The target is the hemolysin-type calcium-binding repeat-containing protein from Cognatiyoonia sediminum.

Target sequence: MLIPLKGIFGDDTLDGGAGADHLFGGAGHDELYGGDDLDRDFLNGGSGSDVLTAGANDHLNGGAGADVFVIPIKADAVVDDYDATQDQLEVLYVVDTAPTLYLENNSEGLSLIAGDETVATFSHGTPIDLSQIKLIAA

Starting nanobody, numbered sequentially along the chain: QVQLQESGGGLVQPGGSLRLSCAASGDISRFNQMGWYRQSPGKQRELVATINKDDYPSHVYSVKGRFTISRENAKNAWYLQMNSLKPEDTGVYYCHAMDSSGENSWGQGTQVTVSS

Folding the sequences together gives this model.
Amino acid sequence: MLIPLKGIFGDDTLDGGAGADHLFGGAGHDELYGGDDLDRDFLNGGSGSDVLTAGANDHLNGGAGADVFVIPIKADAVVDDYDATQDQLEVLYVVDTAPTLYLENNSEGLSLIAGDETVATFSHGTPIDLSQIKLIAA
Amino acid sequence: QVQLQESGGGLVQPGGSLRLSCAASGDISRFNQMGWYRQSPGKQRELVATINKDDYPSHVYSVKGRFTISRENAKNAWYLQMNSLKPEDTGVYYCHAMDSSGENSWGQGTQVTVSS
């Protein structure tokens, strides 16, 4: 079930929970959570510097501003508009040792891989700098 | 506007080596990222490697261990050393740079052909 959630003015926190959702932060510095389910959510930060936390199969659009994409290693997310000059990537892992990250071109775009897991896929040619990716133990 | 010019492309046999050079018309210390992209016939232009202002390289998996990006600030240049070349490495290679404001600069491309 698609449930659109919208922030308004100011800094909002939106949590899609269960089900396939569309989240829009609007203006301000927003926190958007896709949820811990397998349903595809669509997260749009809007304007301002936003934090978008993906669940499985989620599609993320940071919008305007310097955004933070927080992506679990098994998410297989899509990040539509990563801006290498101002956005940050944070990869969440749950094992004892931080995974090795690498990049792989494929028919869908440029994928960030952690071990055997696809973390996220970006548009072809996105200039990902692996040294700028933060690995965070969850 | 900074101008970028590639050189070093050509025809090479599988297993051979080439070194691509990108010469910039200005001071490359202004760039946050410098890189190499390639485009094979019928495919999208794809990332090959980047190097940032702190000399940290990032290579895509298909070239890791075979290609090495490097830079020389004193010469306003960066390079792609390509070893153990394979036919699938064939394409037009472009150098690319991005400054702190997100402005992109592209070279015109140099052909690399790996063929027996």

All structures and effects on binding described here are computed predictions, presumably reasonable estimates but not measurements.

## Step 1: Ser58Tyr+Gly102His

The binder's Ser58, in CDR2, rests against target Leu130 and hydrogen-bonds to its backbone, while Gly102 in CDR3 only grazes target Thr85. With these edits, the modelled interface deteriorates sharply. No reliable pose emerges, so the new contacts are unknown. A tyrosine ring may be too large for a position so near the target's backbone, although the histidine could contribute.

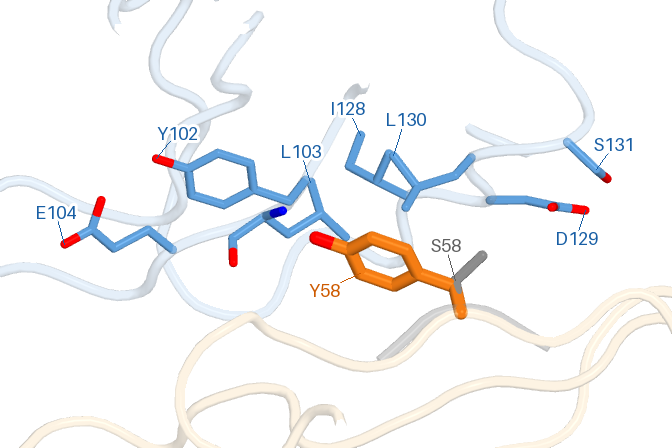
Ser58Tyr overlaid on the earlier pose, with the old side chain gray, the new one orange and target residues, including Leu103 and Leu130, blue. In every panel, a dashed line is a polar contact in that particular model; only those that persist from model to model count as bonds in the text.

## Step 2: Asn52Leu+Tyr56Thr

In CDR2, Asn52 hydrogen-bonds to target Asp129 and Ser131, and Tyr56 lies against that same serine. The pair of edits is predicted to be harmful, and the binder's placement becomes uncertain. Leucine is close to asparagine in size but cannot form side-chain hydrogen bonds, a plausible cause that cannot be separated from the threonine's effect.

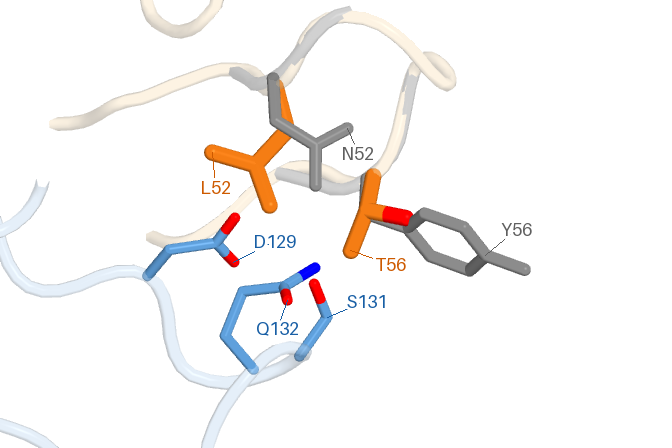
Asn52Leu+Tyr56Thr overlaid on the earlier pose, beside target Asp129, Ser131 and Gln132.

## Step 3: Tyr56Ile

This edit changes only the binder's Tyr56, which contacts target Ser131. It is predicted to be very harmful, leaving no dependable model of the complex. Trading a flat ring for a shorter, branched side chain may remove support that this particular design needs, but the contacts do not establish why.

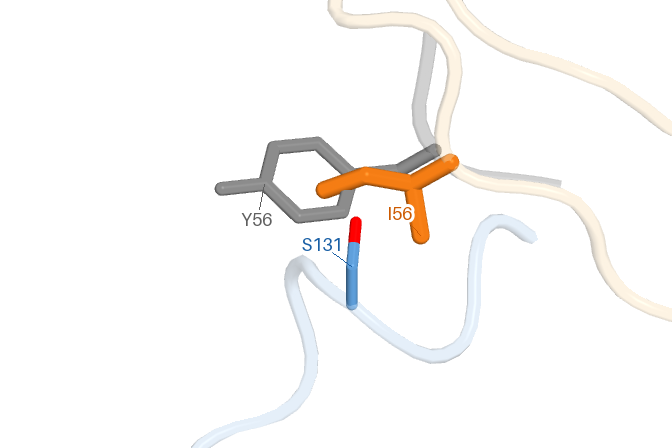
Tyr56Ile next to target Ser131.

## Step 4: Gln33Met+Ser58Trp

Gln33 in CDR1 touches target Pro127 and hydrogen-bonds to its backbone, as the binder's Ser58 does with target Leu130. The modelled interface deteriorates severely, and the binder has no clear docking position. Crowding by the bulky tryptophan is a likely explanation, so this step says little about methionine alone.

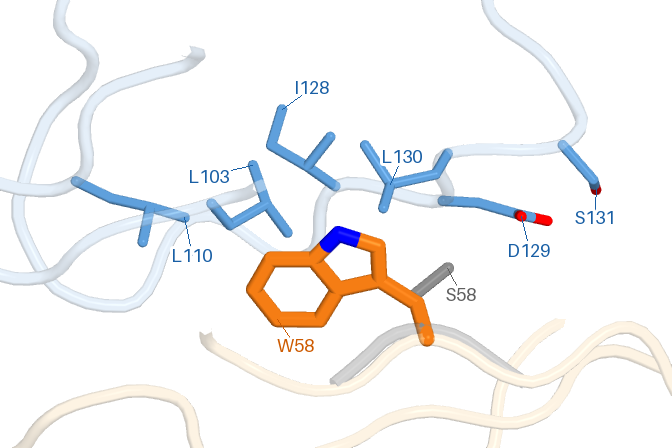
Ser58Trp overlaid on the earlier pose, near target Leu103, Leu110 and Leu130.

## Step 5: Met98Gln+Ser100Arg

In CDR3, Met98 sits against target Ala84 and Thr85, and Ser100 brushes the same threonine. Replacing both is predicted to be harmful, with no trustworthy pose. Glutamine's polar amide may be a poor substitute for methionine's nonpolar packing, or the long, charged arginine may be hard to accommodate.

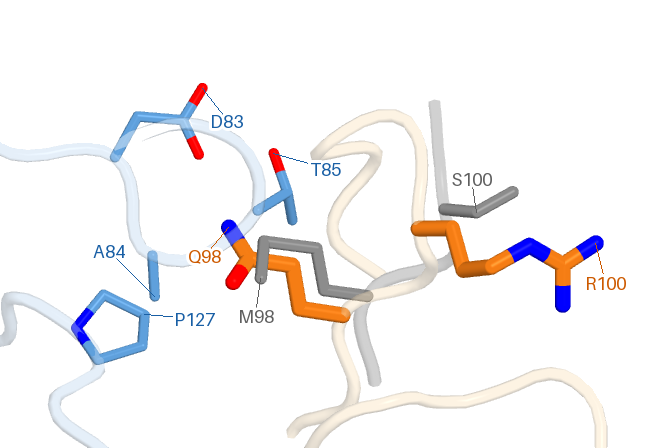
Met98Gln+Ser100Arg with target Asp83, Ala84, Thr85 and Pro127.

## Step 6: Asn52Phe+Tyr56Met

These edits replace the binder's Asn52, bonded to target Asp129 and Ser131, and its Tyr56, which leans on that serine. The modelled interface deteriorates greatly, and new contacts cannot be assigned. As in step 2, a nonpolar residue at position 52 gives up hydrogen bonding to a polar patch, which probably accounts for part of the loss.

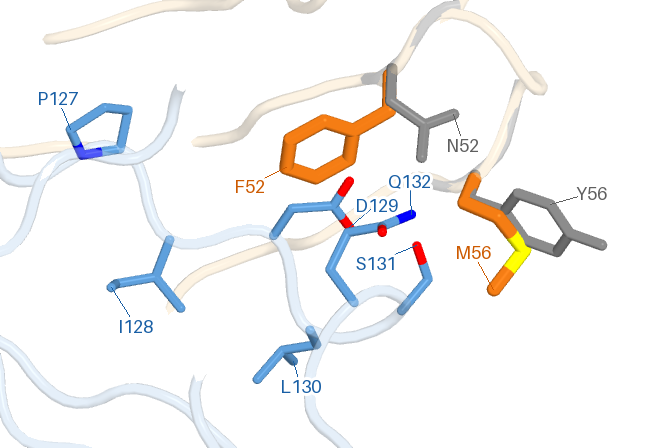
Asn52Phe+Tyr56Met overlaid on the earlier pose, along target Pro127 to Gln132.

## Step 7: Tyr56Pro

Proline takes the place of the binder's Tyr56, next to target Ser131. The edit is predicted to be harmful, and the complex has no well-defined arrangement. Proline restricts the backbone and lacks an amide hydrogen, so it may distort CDR2.

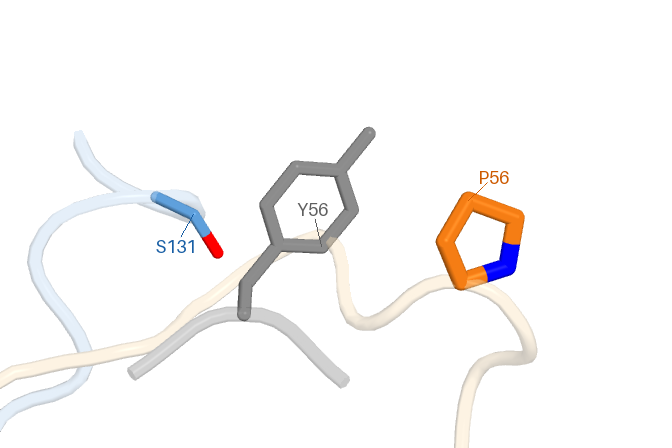
Tyr56Pro overlaid on the earlier pose, beside target Ser131.

## Step 8: Ser58Asp+Gly102Asp

Aspartates replace the binder's Ser58, bonded to the backbone of target Leu130, and its Gly102, at the edge of target Thr85. A large deterioration of the modelled interface follows, without a reliable pose. Added negative charge may be unwelcome near target Asp129 and Asp83. A carboxylate also cannot donate a hydrogen bond as serine's hydroxyl can.

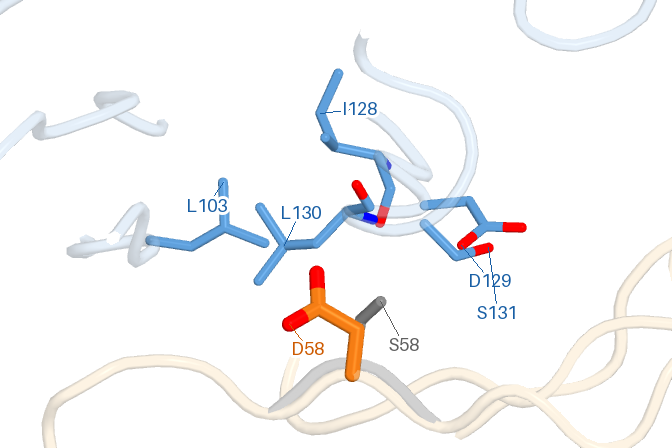
Ser58Asp overlaid on the earlier pose, near target Leu103, Asp129 and Leu130.

## Step 9: Ser58Ala+Gly102Glu

The binder's Ser58 loses its hydroxyl beside target Leu130, and its Gly102, in faint contact with target Thr85, gains an acidic side chain. This combination is predicted to be strongly harmful, and the binder cannot be placed with confidence. Alanine is too small for crowding to be likely, which points to the missing hydroxyl, the replacement of the flexible glycine, or both.

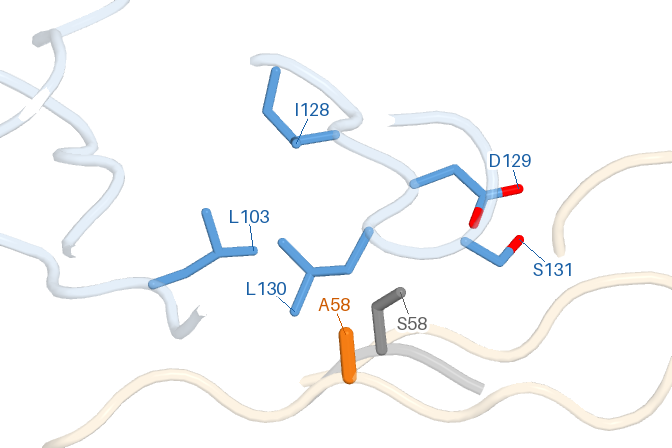
Ser58Ala with target Leu103 and Ile128 to Ser131.

## Step 10: Ser58Thr+Ser101Tyr

The binder's Ser58 bonds to the backbone of target Leu130, whereas Ser101 in CDR3 has no consistent partner. The modelled interface improves, and both edits enter the working design. Thr58 keeps the hydrogen bond and packing with target Leu130, while Tyr101 just reaches target Thr85. Threonine plausibly fits because it retains the hydroxyl and adds only a methyl group, but either edit could supply the gain.

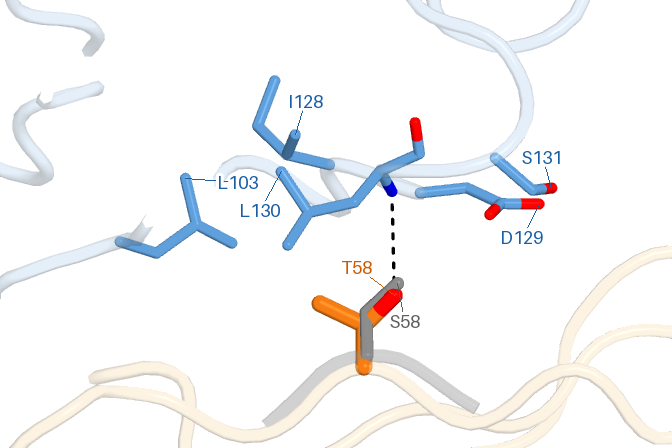
Ser58Thr with target Leu103 and Ile128 to Ser131.

## Step 11: Asn52Phe+Asp99Tyr

In the new working design, Asn52 still hydrogen-bonds to target Asp129 and Ser131, and Asp99 in CDR3 skims target Thr85. Making both aromatic is predicted to be very harmful, and no convincing pose remains. Loss of the asparagine's hydrogen bonds is again a likely cause, though the binder's Asp99 may matter too.

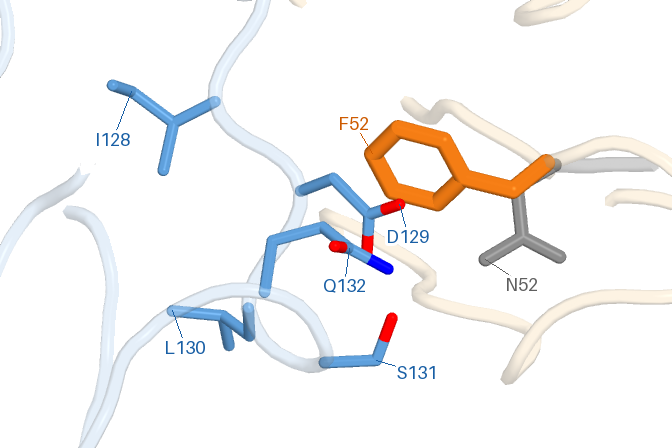
Asn52Phe overlaid on the earlier pose, along target Ile128 to Gln132.

## Step 12: Tyr56Ile+Asn104His

The binder's Tyr56 now lies against target Leu130 and Ser131, while Asn104 in CDR3 makes no lasting contact. The modelled interface improves greatly, and the working design takes both edits. Ile56 touches only target Ser131, His104 grazes target Pro127, and the binder's Gln33 loses its hydrogen bond to that proline's backbone.

These contacts do not explain so large a gain. Tyr56Ile alone is predicted to be very harmful in step 3, so the difference presumably comes from His104, the Thr58 and Tyr101 already present, or their combination.

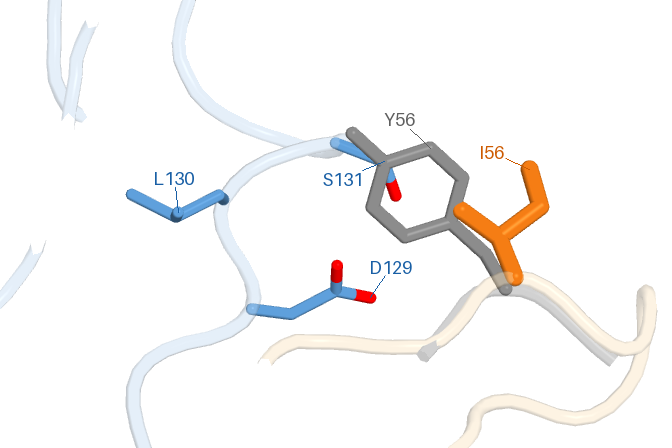
Tyr56Ile beside target Asp129, Leu130 and Ser131.

## Step 13: Asn52Tyr+Met98Trp

Large rings replace the binder's Asn52, bonded to target Asp129 and Ser131, and its Met98, which rests on target Ala84 and Thr85. The modelled interface deteriorates sharply, leaving the pose unresolved. Tyrosine can form hydrogen bonds, but its hydroxyl probably lies too far out to reproduce asparagine's. The tryptophan may add to the damage.

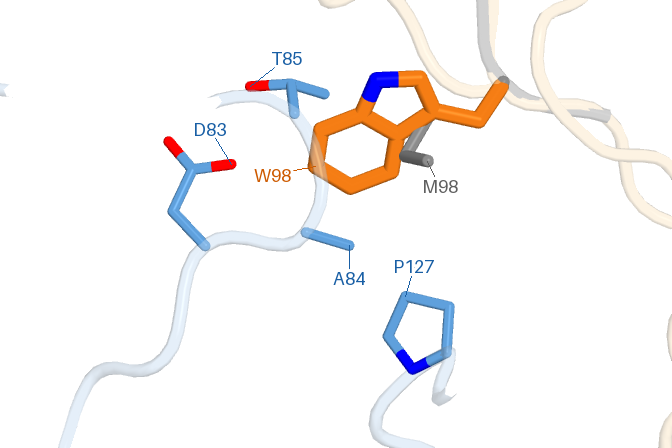
Met98Trp overlaid on the earlier pose, near target Asp83, Ala84, Thr85 and Pro127.

## Step 14: Met98Trp+Asp99Gln

Both edits fall in CDR3, where Met98 contacts target Ala84 and Thr85 and Asp99 lightly touches the latter. Together they are predicted to be very harmful. Trp98 reaches the same target residues, but the binder's Gln33 loses contact with target Pro127, and its Thr58 loses the hydrogen bond to target Leu130. The larger ring may shift the whole binder, or removing the aspartate may reshape CDR3.

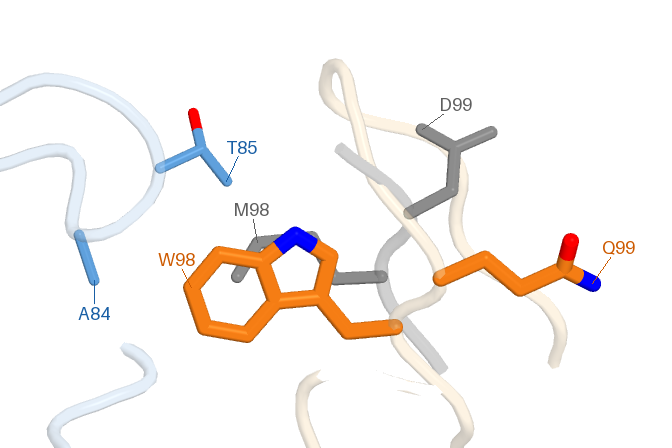
Met98Trp+Asp99Gln beside target Ala84 and Thr85.

## Step 15: Gln33Ile

In the working design, Gln33 touches target Pro127 but no longer hydrogen-bonds to it. Isoleucine here is predicted to be helpful and is kept. Ile33 lies along target Pro127, Ile128 and Asp129, and the binder's Tyr37 and His96 also gain contact with the proline. This lone edit suggests that, with the amide's hydrogen bond already gone, a branched nonpolar side chain fits better around the proline ring.

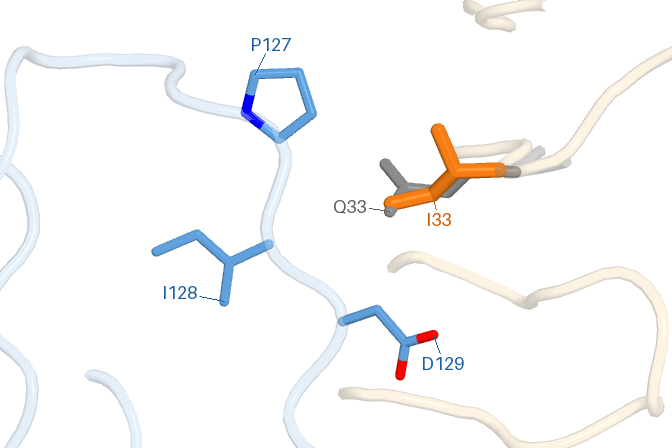
Gln33Ile with target Pro127, Ile128 and Asp129.

## The resulting design

The best design carries Gln33Ile+Tyr56Ile+Ser58Thr+Ser101Tyr+Asn104His. Its modelled interface is greatly improved over the start, and its pose is predicted with confidence.

Final sequence: QVQLQESGGGLVQPGGSLRLSCAASGDISRFNIMGWYRQSPGKQRELVATINKDDIPTHVYSVKGRFTISRENAKNAWYLQMNSLKPEDTGVYYCHAMDSYGEHSWGQGTQVTVSS

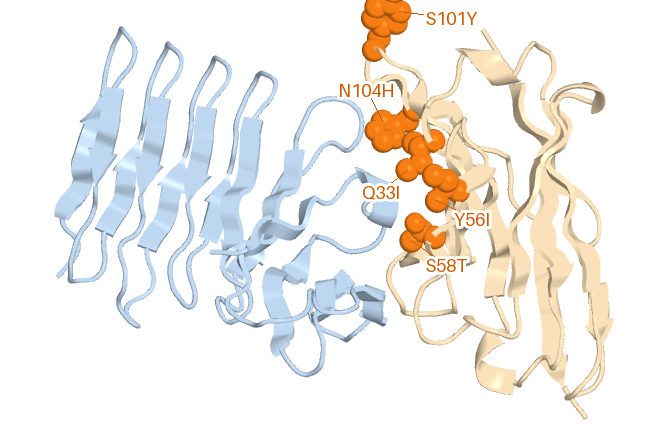
The whole final complex, with the target pale blue, the binder pale orange and side chains that differ from the start as orange spheres.

## What this target wants from a binder

The predictions favor a binder that follows the target from His124 to Ser131, combining packing around Pro127 with hydrogen bonds along the chain. Binder position 33 suits a branched nonpolar residue, which joins Tyr37, His96 and Met98 around that proline. Position 52 favors asparagine's short amide, facing target Asp129 and Ser131. Position 58 favors a small hydroxyl side chain for the backbone of target Leu130, and the binder's Thr50 similarly bonds to the backbone of target Ile128.

The framework also carries the interface, though no edit tests it. The binder's Arg45, Leu47 and Tyr61 use their backbones to hydrogen-bond to target Gly125, Asn105 and Leu103, respectively. In the binder's loops, Ile56 is favored only in designs that also have Thr58, Tyr101 and His104, so these are best kept together.

The predictions disfavor variants with nonpolar or aromatic residues at binder position 52, aromatics, aspartate or alanine at 58, proline at 56, glutamine or tryptophan at 98, and replacements of Asp99 or Gly102. Most of these warnings come from paired edits, so they apply more firmly to the combinations than to any single residue.